# Designing a nanobody against a helix-turn-helix regulator

The target is a helix-turn-helix transcriptional regulator from Pseudomonadota.

Target sequence: MTKIPLPGSPVRGSKSGAPVMALLDLLGRRWAMGVLWTLCEGGPATFRVLQERCESISPAVLNSRLKELREAKLVERTAEGYAATKLGHELFGHLEPLGAWAKVWGKALDSNI

Starting nanobody, numbered sequentially along the chain: QVQLQESGGGLVQAGDSLRLSCAASGRIDSDYWAGWFRQAPGKEREFVAASSSFTYSRDSVKGRFTISRNNAKNTVYLQMNSLKPEDTAVYYCVAQIEVRDSSGNKIETRTYWGQGTQVTVSS

In silico complex, binder last:
Amino acid sequence: MTKIPLPGSPVRGSKSGAPVMALLDLLGRRWAMGVLWTLCEGGPATFRVLQERCESISPAVLNSRLKELREAKLVERTAEGYAATKLGHELFGHLEPLGAWAKVWGKALDSNI
Amino acid sequence: QVQLQESGGGLVQAGDSLRLSCAASGRIDSDYWAGWFRQAPGKEREFVAASSSFTYSRDSVKGRFTISRNNAKNTVYLQMNSLKPEDTAVYYCVAQIEVRDSSGNKIETRTYWGQGTQVTVSS
Repeated sequence: MTKIPLPGSPVRGSKSGAPVMALLDLLGRRWAMGVLWTLCEGGPATFRVLQERCESISPAVLNSRLKELREAKLVERTAEGYAATKLGHELFGHLEPLGAWAKVWGKALDSNI
Repeated sequence: QVQLQESGGGLVQAGDSLRLSCAASGRIDSDYWAGWFRQAPGKEREFVAASSSFTYSRDSVKGRFTISRNNAKNTVYLQMNSLKPEDTAVYYCVAQIEVRDSSGNKIETRTYWGQGTQVTVSS
């Protein structure tokens, strides 16, 4: 049984289970964000293609992340392998600008040195 | 079954505009995810823009590319302005459509791809 962070239950950073903190708890697991991002950025992919694109991810970790993301309704199995769901794609639509902002933030950190 | 047909690609100069269209045939209920991917020679396929409950696009094309759709015509558009040589690629339309049983329960999601349309931007 795969356990995932759930809104309304205690999660990292929120004893009350604030939905955004539950989401961040899920996405903060090793390679969780990377797997979702890869499926949204490149489209549907097989397990093997995901391993190649998520460099150095072990099969055991990839399998666990896929099970968790499927339980969270962000990823699903299809005839083409694995694909982000509509919900997963829309989450990516919110995450993509955050990634762009993070590059700005990283440059700001370098400038302070 | 759904078939997607792209049109509007071509050879243009940097700074020009193009409008890609993706017409879907067959029965499509509302509320599906549609978008555009592109693939340049020797590179992996990459996301460009999508339309769902809201529209969004990759950072490198924001402000230049706009996705829109006409649900009455089952057509998705990609308006590409201020084109750069880096935008040269085959552009693919994609739609993810949920298949439902007679009770309305989701059975699966099917992903449909167009054949692709070439966009070439010369410097």

All structures and outcomes here are computed rather than measured, so read every change in binding as a prediction.

## Trial 1

Would you keep or drop a nanobody with valine in place of Phe54, in CDR2?

Result: Drop it; predicted binding suffers badly. The phenylalanine ring rests against the target's Glu90, Gly93 and His94, while valine makes no lasting contact. It is probably too short to reach this helix.

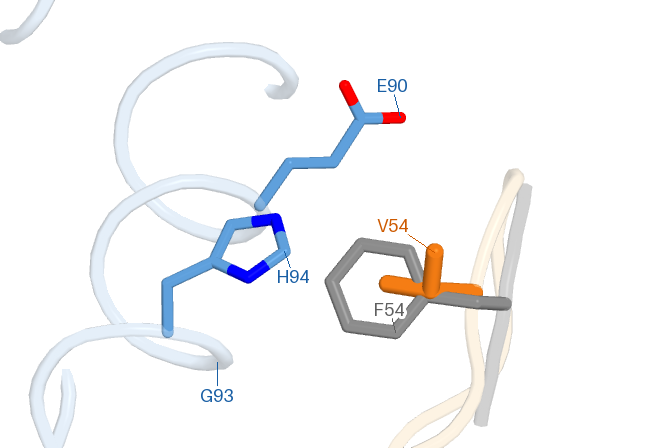
Valine (orange) in place of the nanobody's Phe54 (gray), with target residues Glu90, Gly93 and His94 (blue). In every panel, a dashed line is a polar contact in that particular model; only those that persist from model to model count as bonds in the text.

## Trial 2

What does aspartate in place of Tyr56, in CDR2, do to binding?

Result: It greatly weakens predicted binding. Tyrosine hydrogen-bonds to the backbone of the target's His89 and lies against Gly93. The variant cannot be placed reliably on the target, so its contacts are unknown, but a short acid seems a poor substitute for the ring and its hydroxyl.

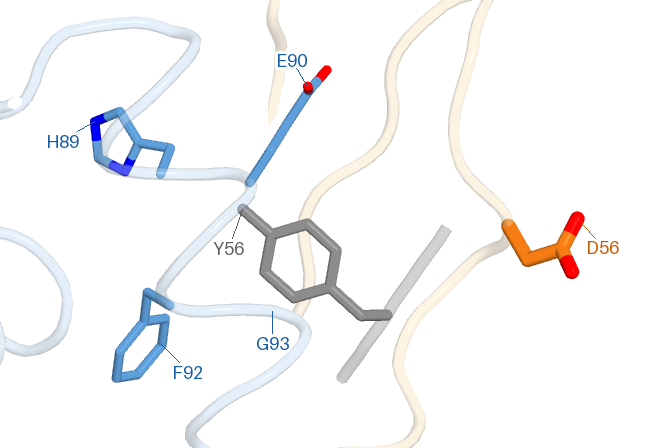
Aspartate in place of Tyr56, overlaid on the earlier pose, with target residues His89, Glu90, Phe92 and Gly93.

## Trial 3

With aspartate in place of Ser53, in CDR2, does the nanobody hold on more tightly?

Result: Seemingly not; its modeled grip loosens sharply. Serine hydrogen-bonds to the target's Glu90 through both backbone and side chain. Aspartate keeps the backbone bond and gains a salt bridge to the target's Lys86, but trades the side-chain bond for a negative charge beside Glu90. That cost likely outweighs the new bridge.

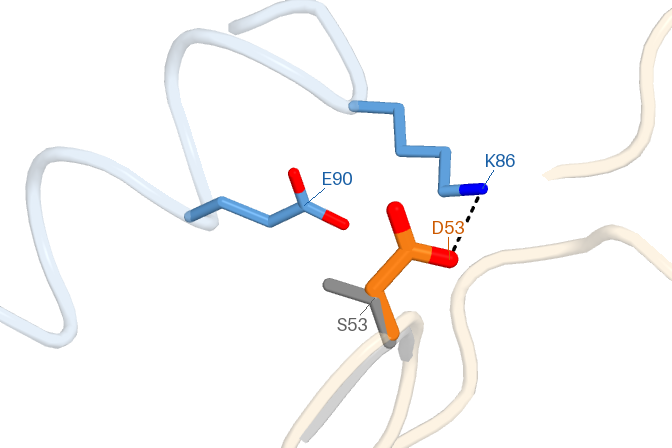
Aspartate in place of Ser53, with target residues Lys86 and Glu90.

## Trial 4

Would you keep or drop glutamate in place of Asp59, in CDR2?

Result: Either way; predicted binding hardly shifts, and Asp59 stays. Both residues touch the target's Ala100 and hydrogen-bond to its Glu96 through their backbone. Glutamate brings its charge close to Glu96, with no evident penalty.

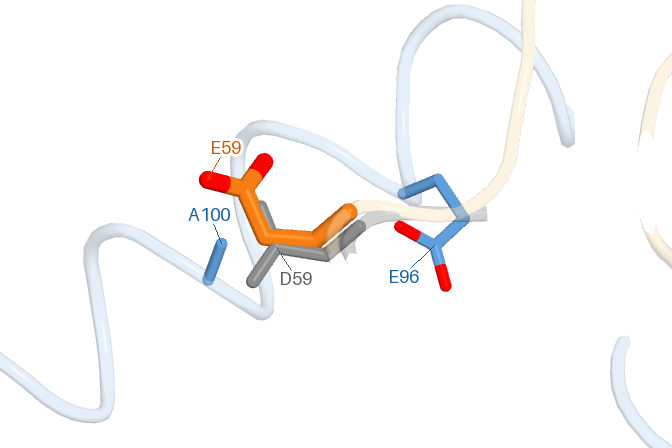
Glutamate in place of Asp59, with target residues Glu96 and Ala100.

## Trial 5

What happens to binding with lysine in place of Ser57, in CDR2?

Result: It is predicted to weaken severely. Serine only grazes the target's Glu96, and with lysine no dependable binding arrangement emerges. The contacts do not explain the loss, though it shows that a nearby acid does not guarantee a positive charge will help.

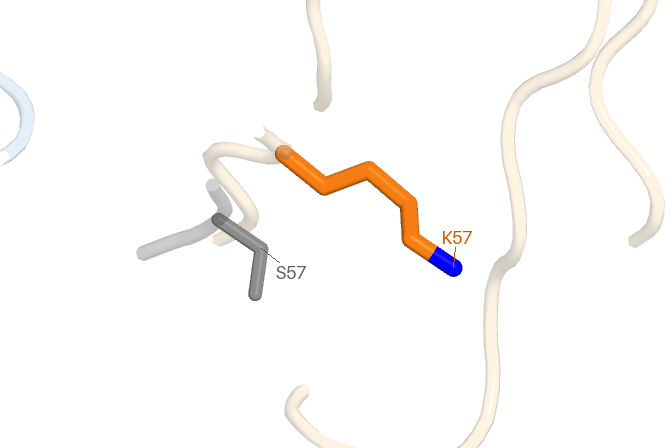
Lysine in place of Ser57, with no target residue near enough to draw.

## Trial 6

Does valine in place of Ser57 give the nanobody a tighter hold?

Result: Seemingly not; the computed grip stays similar, and Ser57 remains. Valine brushes the target's Glu96 as lightly as serine does. This position may accept compact side chains more readily than a long, charged one.

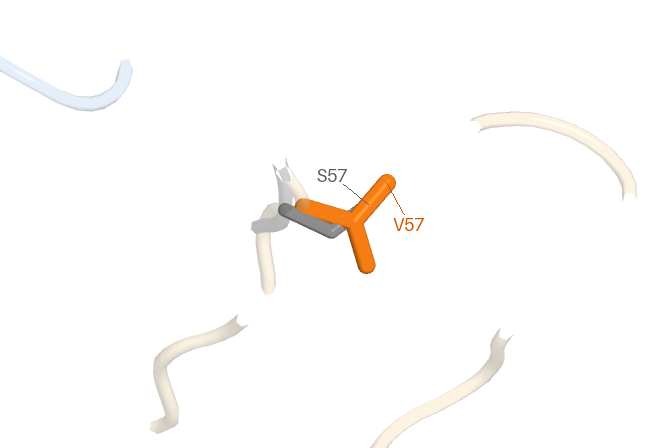
Valine in place of Ser57, with no target residue within drawing range.

## Trial 7

Is glycine in place of the nanobody's Asp59 one to keep or drop?

Result: Either would do; expected binding is about the same, so the working design is unchanged. Glycine loses the contact with the target's Ala100 but preserves the backbone hydrogen bond to Glu96. The aspartate side chain apparently adds little overall.

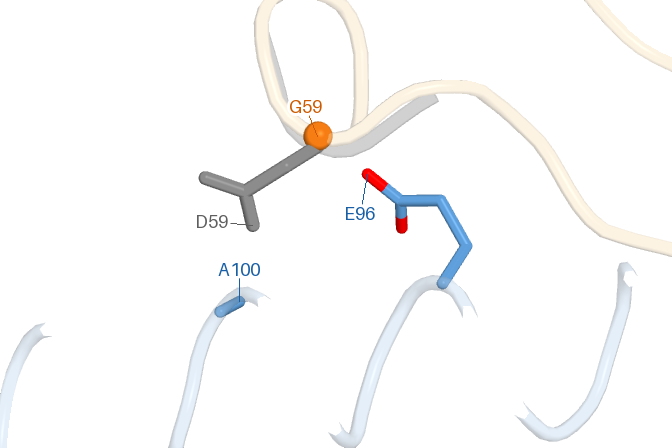
Glycine in place of Asp59, with target residues Glu96 and Ala100.

## Trial 8

What does serine in place of the nanobody's Asp59 do to binding?

Result: It strengthens predicted binding, and Ser59 enters the working design. Serine gives up the target's Ala100 but keeps the backbone hydrogen bond to Glu96 and adds one from its hydroxyl. That bond is the likely benefit, since removing the charge with glycine does not help. Elsewhere, the nanobody's Phe37 gains contact with the target's Glu41, while Phe54 loses touch with the target's Gly93.

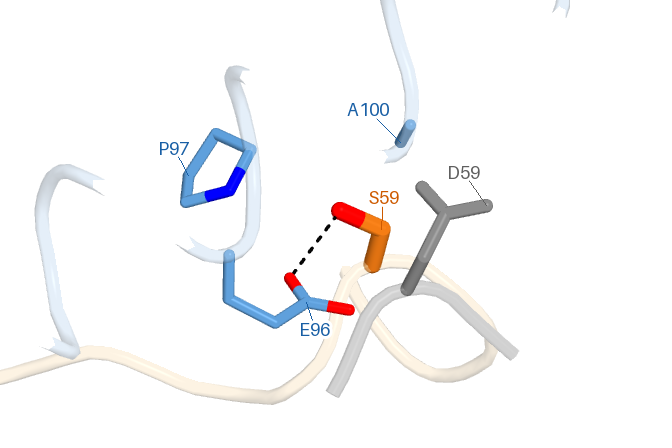
Serine in place of Asp59, with target residues Glu96, Pro97 and Ala100.

## Trial 9

Does the nanobody grip more tightly with asparagine in place of Ser52, in CDR2?

Result: Apparently not; its predicted hold is far looser. Serine hydrogen-bonds to the target's Glu90. Asparagine still touches Glu90, but bonds instead to the backbone of the target's Lys86 and leans on that residue. The nanobody's Ser53 also loses its backbone bond to Glu90, although Phe54 regains the target's Gly93. The larger side chain probably upsets the bonding around Glu90.

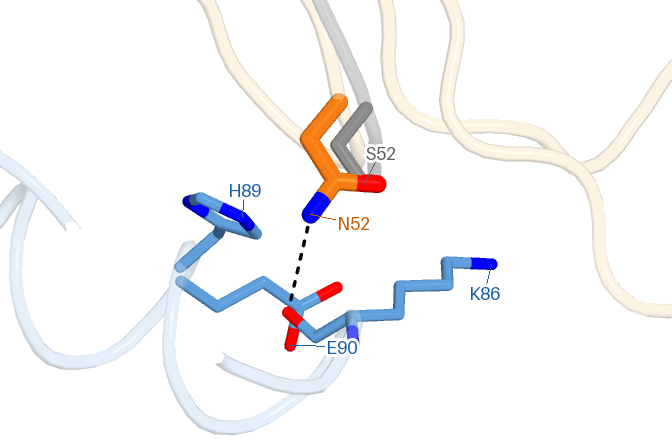
Asparagine in place of Ser52, with target residues Lys86, His89 and Glu90.

## Trial 10

Would you keep or drop leucine in place of the nanobody's Phe54?

Result: Drop it; modeled binding falls steeply. In the working design, phenylalanine meets the target's Glu90 and His94, whereas leucine reaches only Glu90. Together with the valine result, this suggests that hydrophobicity is not enough and that the ring's reach and flat shape matter.

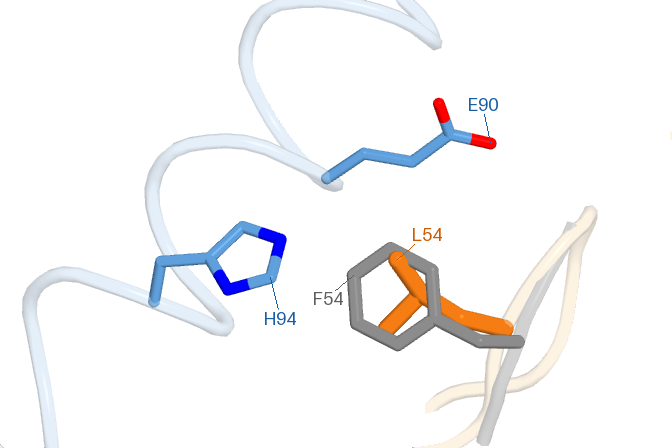
Leucine in place of Phe54, with target residues Glu90 and His94.

## Trial 11

How does serine in place of Arg58, in CDR2, affect binding?

Result: It weakens predicted binding. Arginine forms a salt bridge with the target's Glu41, while serine merely skims Glu96. Like-charge pairings also shift: the nanobody's Arg45 is now near the target's Arg53, and the nanobody's Glu46 is no longer near Glu41. The lost bridge is the simplest explanation.

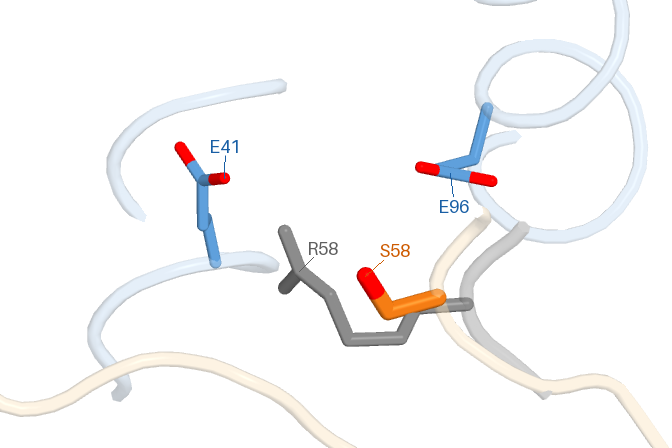
Serine in place of Arg58, with target residues Glu41 and Glu96.

## Trial 12

Does arginine in place of Thr111, in CDR3, tighten the nanobody's hold?

Result: Seemingly yes; predicted binding improves, and Arg111 joins Ser59 in the working design. Threonine sits against the target's Pro44, whereas arginine forms a salt bridge with Glu76 and a hydrogen bond to the backbone of Ala84.

The nanobody's Glu98 now touches the target's Lys86 and bonds to its backbone, and Phe54 recovers the target's Gly93. Meanwhile, the nanobody's Phe37 and Thr109 stop pressing on the target's Glu41 and Glu76, respectively. A longer side chain may suit this spot, but no single contact can take the credit.

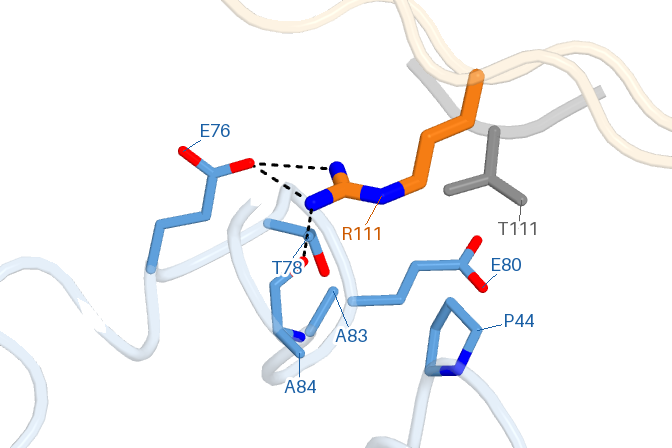
Arginine in place of Thr111, with target residues Pro44, Glu76, Thr78, Glu80, Ala83 and Ala84.

## Trial 13

Should leucine in place of Trp33, in CDR1, be kept or dropped?

Result: Drop it; computed binding suffers. Like tryptophan, leucine touches the target's His89, and it also reaches Lys86. However, the nanobody's Gln96 loses its hydrogen bond to His89, so the broad tryptophan ring may help hold this cluster in position.

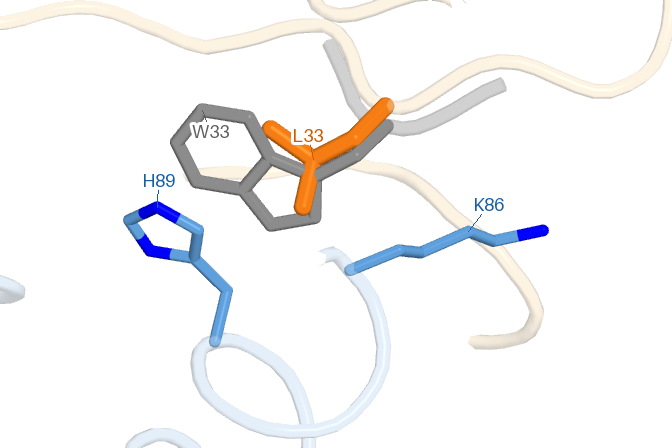
Leucine in place of Trp33, with target residues Lys86 and His89.

## Trial 14

What does methionine in place of the nanobody's Arg111 do to binding?

Result: Nothing notable; predicted binding holds steady, and Arg111 stays. Methionine gives up arginine's bonds to the target's Glu76 and Ala84 and settles against Pro44. The nanobody's Thr109 presses on Glu76 again, while its Glu98 brings a like charge near that acid. The salt bridge therefore seems dispensable, perhaps because a long nonpolar side chain compensates through packing.

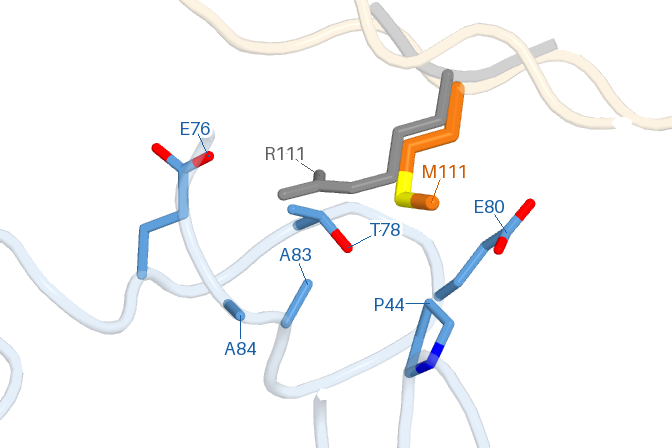
Methionine in place of Arg111, with target residues Pro44, Glu76, Thr78, Glu80, Ala83 and Ala84.

## Trial 15

With threonine in place of Gln96, in CDR3, is the nanobody's hold any tighter?

Result: Seemingly not; the modeled grip loosens. Glutamine hydrogen-bonds to the target's His89 and the backbone of Ala84. Threonine makes no stable contact, probably because it is too short. Renewed packing between the nanobody's Thr109 and the target's Glu76 does not make up the difference.

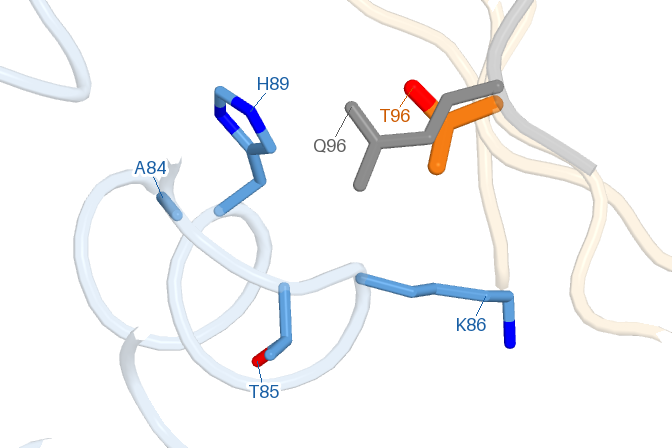
Threonine in place of Gln96, with target residues Ala84, Thr85, Lys86 and His89.

## Trial 16

Would you keep or drop methionine in place of Asp31, in CDR1?

Result: Drop it; binding is expected to suffer greatly. Aspartate forms a salt bridge with the target's Lys86, which uncharged methionine cannot do. That loss is a plausible cause, though the variant's placement is too uncertain to read its contacts.

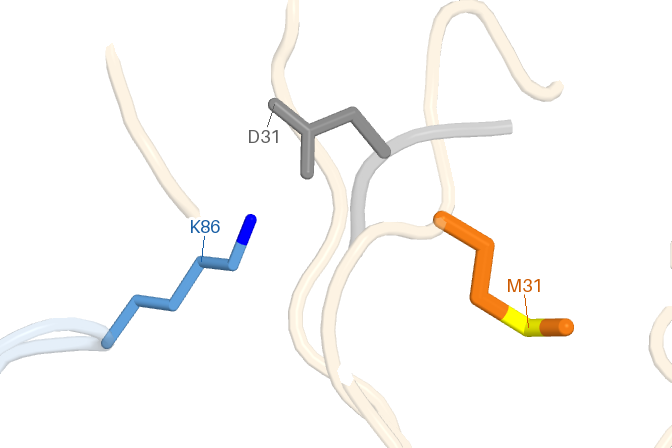
Methionine in place of Asp31, overlaid on the earlier pose, with target residue Lys86.

## Trial 17

What effect does asparagine in place of the nanobody's Ser53 have on binding?

Result: Little; predicted binding stays level, and Ser53 remains. Asparagine preserves the backbone and side-chain hydrogen bonds to the target's Glu90 and also rests against it. Since similarly sized aspartate fares far worse, a neutral hydrogen-bond donor seems to be what matters here.

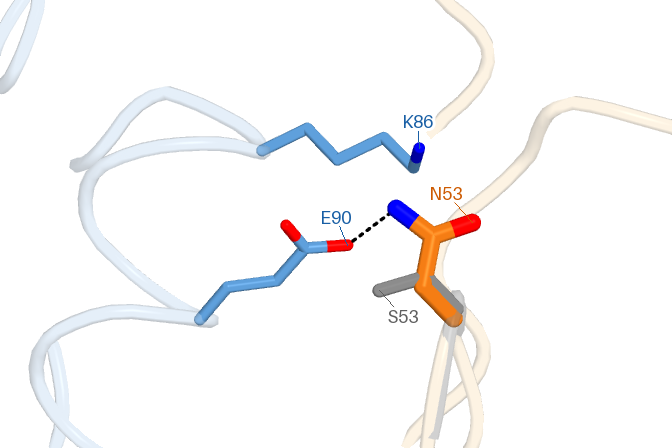
Asparagine in place of Ser53, with target residues Lys86 and Glu90.

## The final design

The best design carries two substitutions, serine in place of Asp59 and arginine in place of Thr111. It is predicted to bind far better than the starting nanobody, with a confidently modeled interface.

Final sequence: QVQLQESGGGLVQAGDSLRLSCAASGRIDSDYWAGWFRQAPGKEREFVAASSSFTYSRSSVKGRFTISRNNAKNTVYLQMNSLKPEDTAVYYCVAQIEVRDSSGNKIETRRYWGQGTQVTVSS

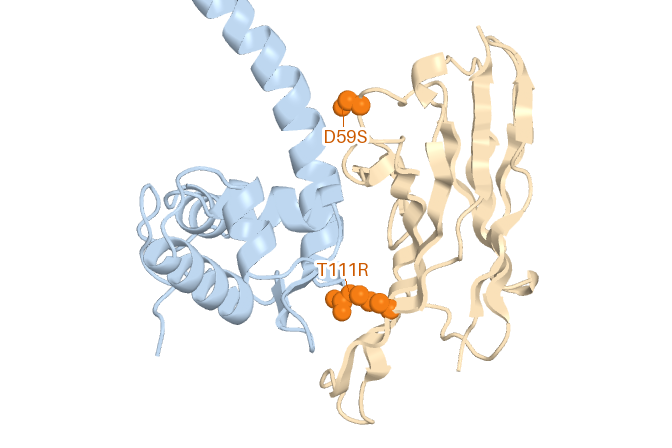
The final complex, with the target pale blue, the nanobody pale orange and the substituted side chains as orange spheres.

## What this target wants from a binder

Along the target helix bearing His89, Glu90 and His94, the predictions favor aromatic rings at nanobody positions 33, 54 and 56. They also favor neutral hydrogen-bond donors: serine at 52 and serine or asparagine at 53 for the target's Glu90, serine at 59 for its Glu96, and glutamine at 96 for its Ala84 and His89.

Charge pairing appears useful where the nanobody's Asp31 and Arg58 meet the target's Lys86 and Glu41. At nanobody position 111, a long side chain is favored, with arginine and methionine about equal. The framework's Phe37, Glu44, Arg45 and Phe47 also contact the target, but no trial tests them.

The predictions argue against shrinking the nanobody's aromatic residues, shortening Arg58 or Gln96, or making position 31 nonpolar. They also disfavor asparagine at 52, lysine at 57, and an acid at 53 beside the target's Glu90.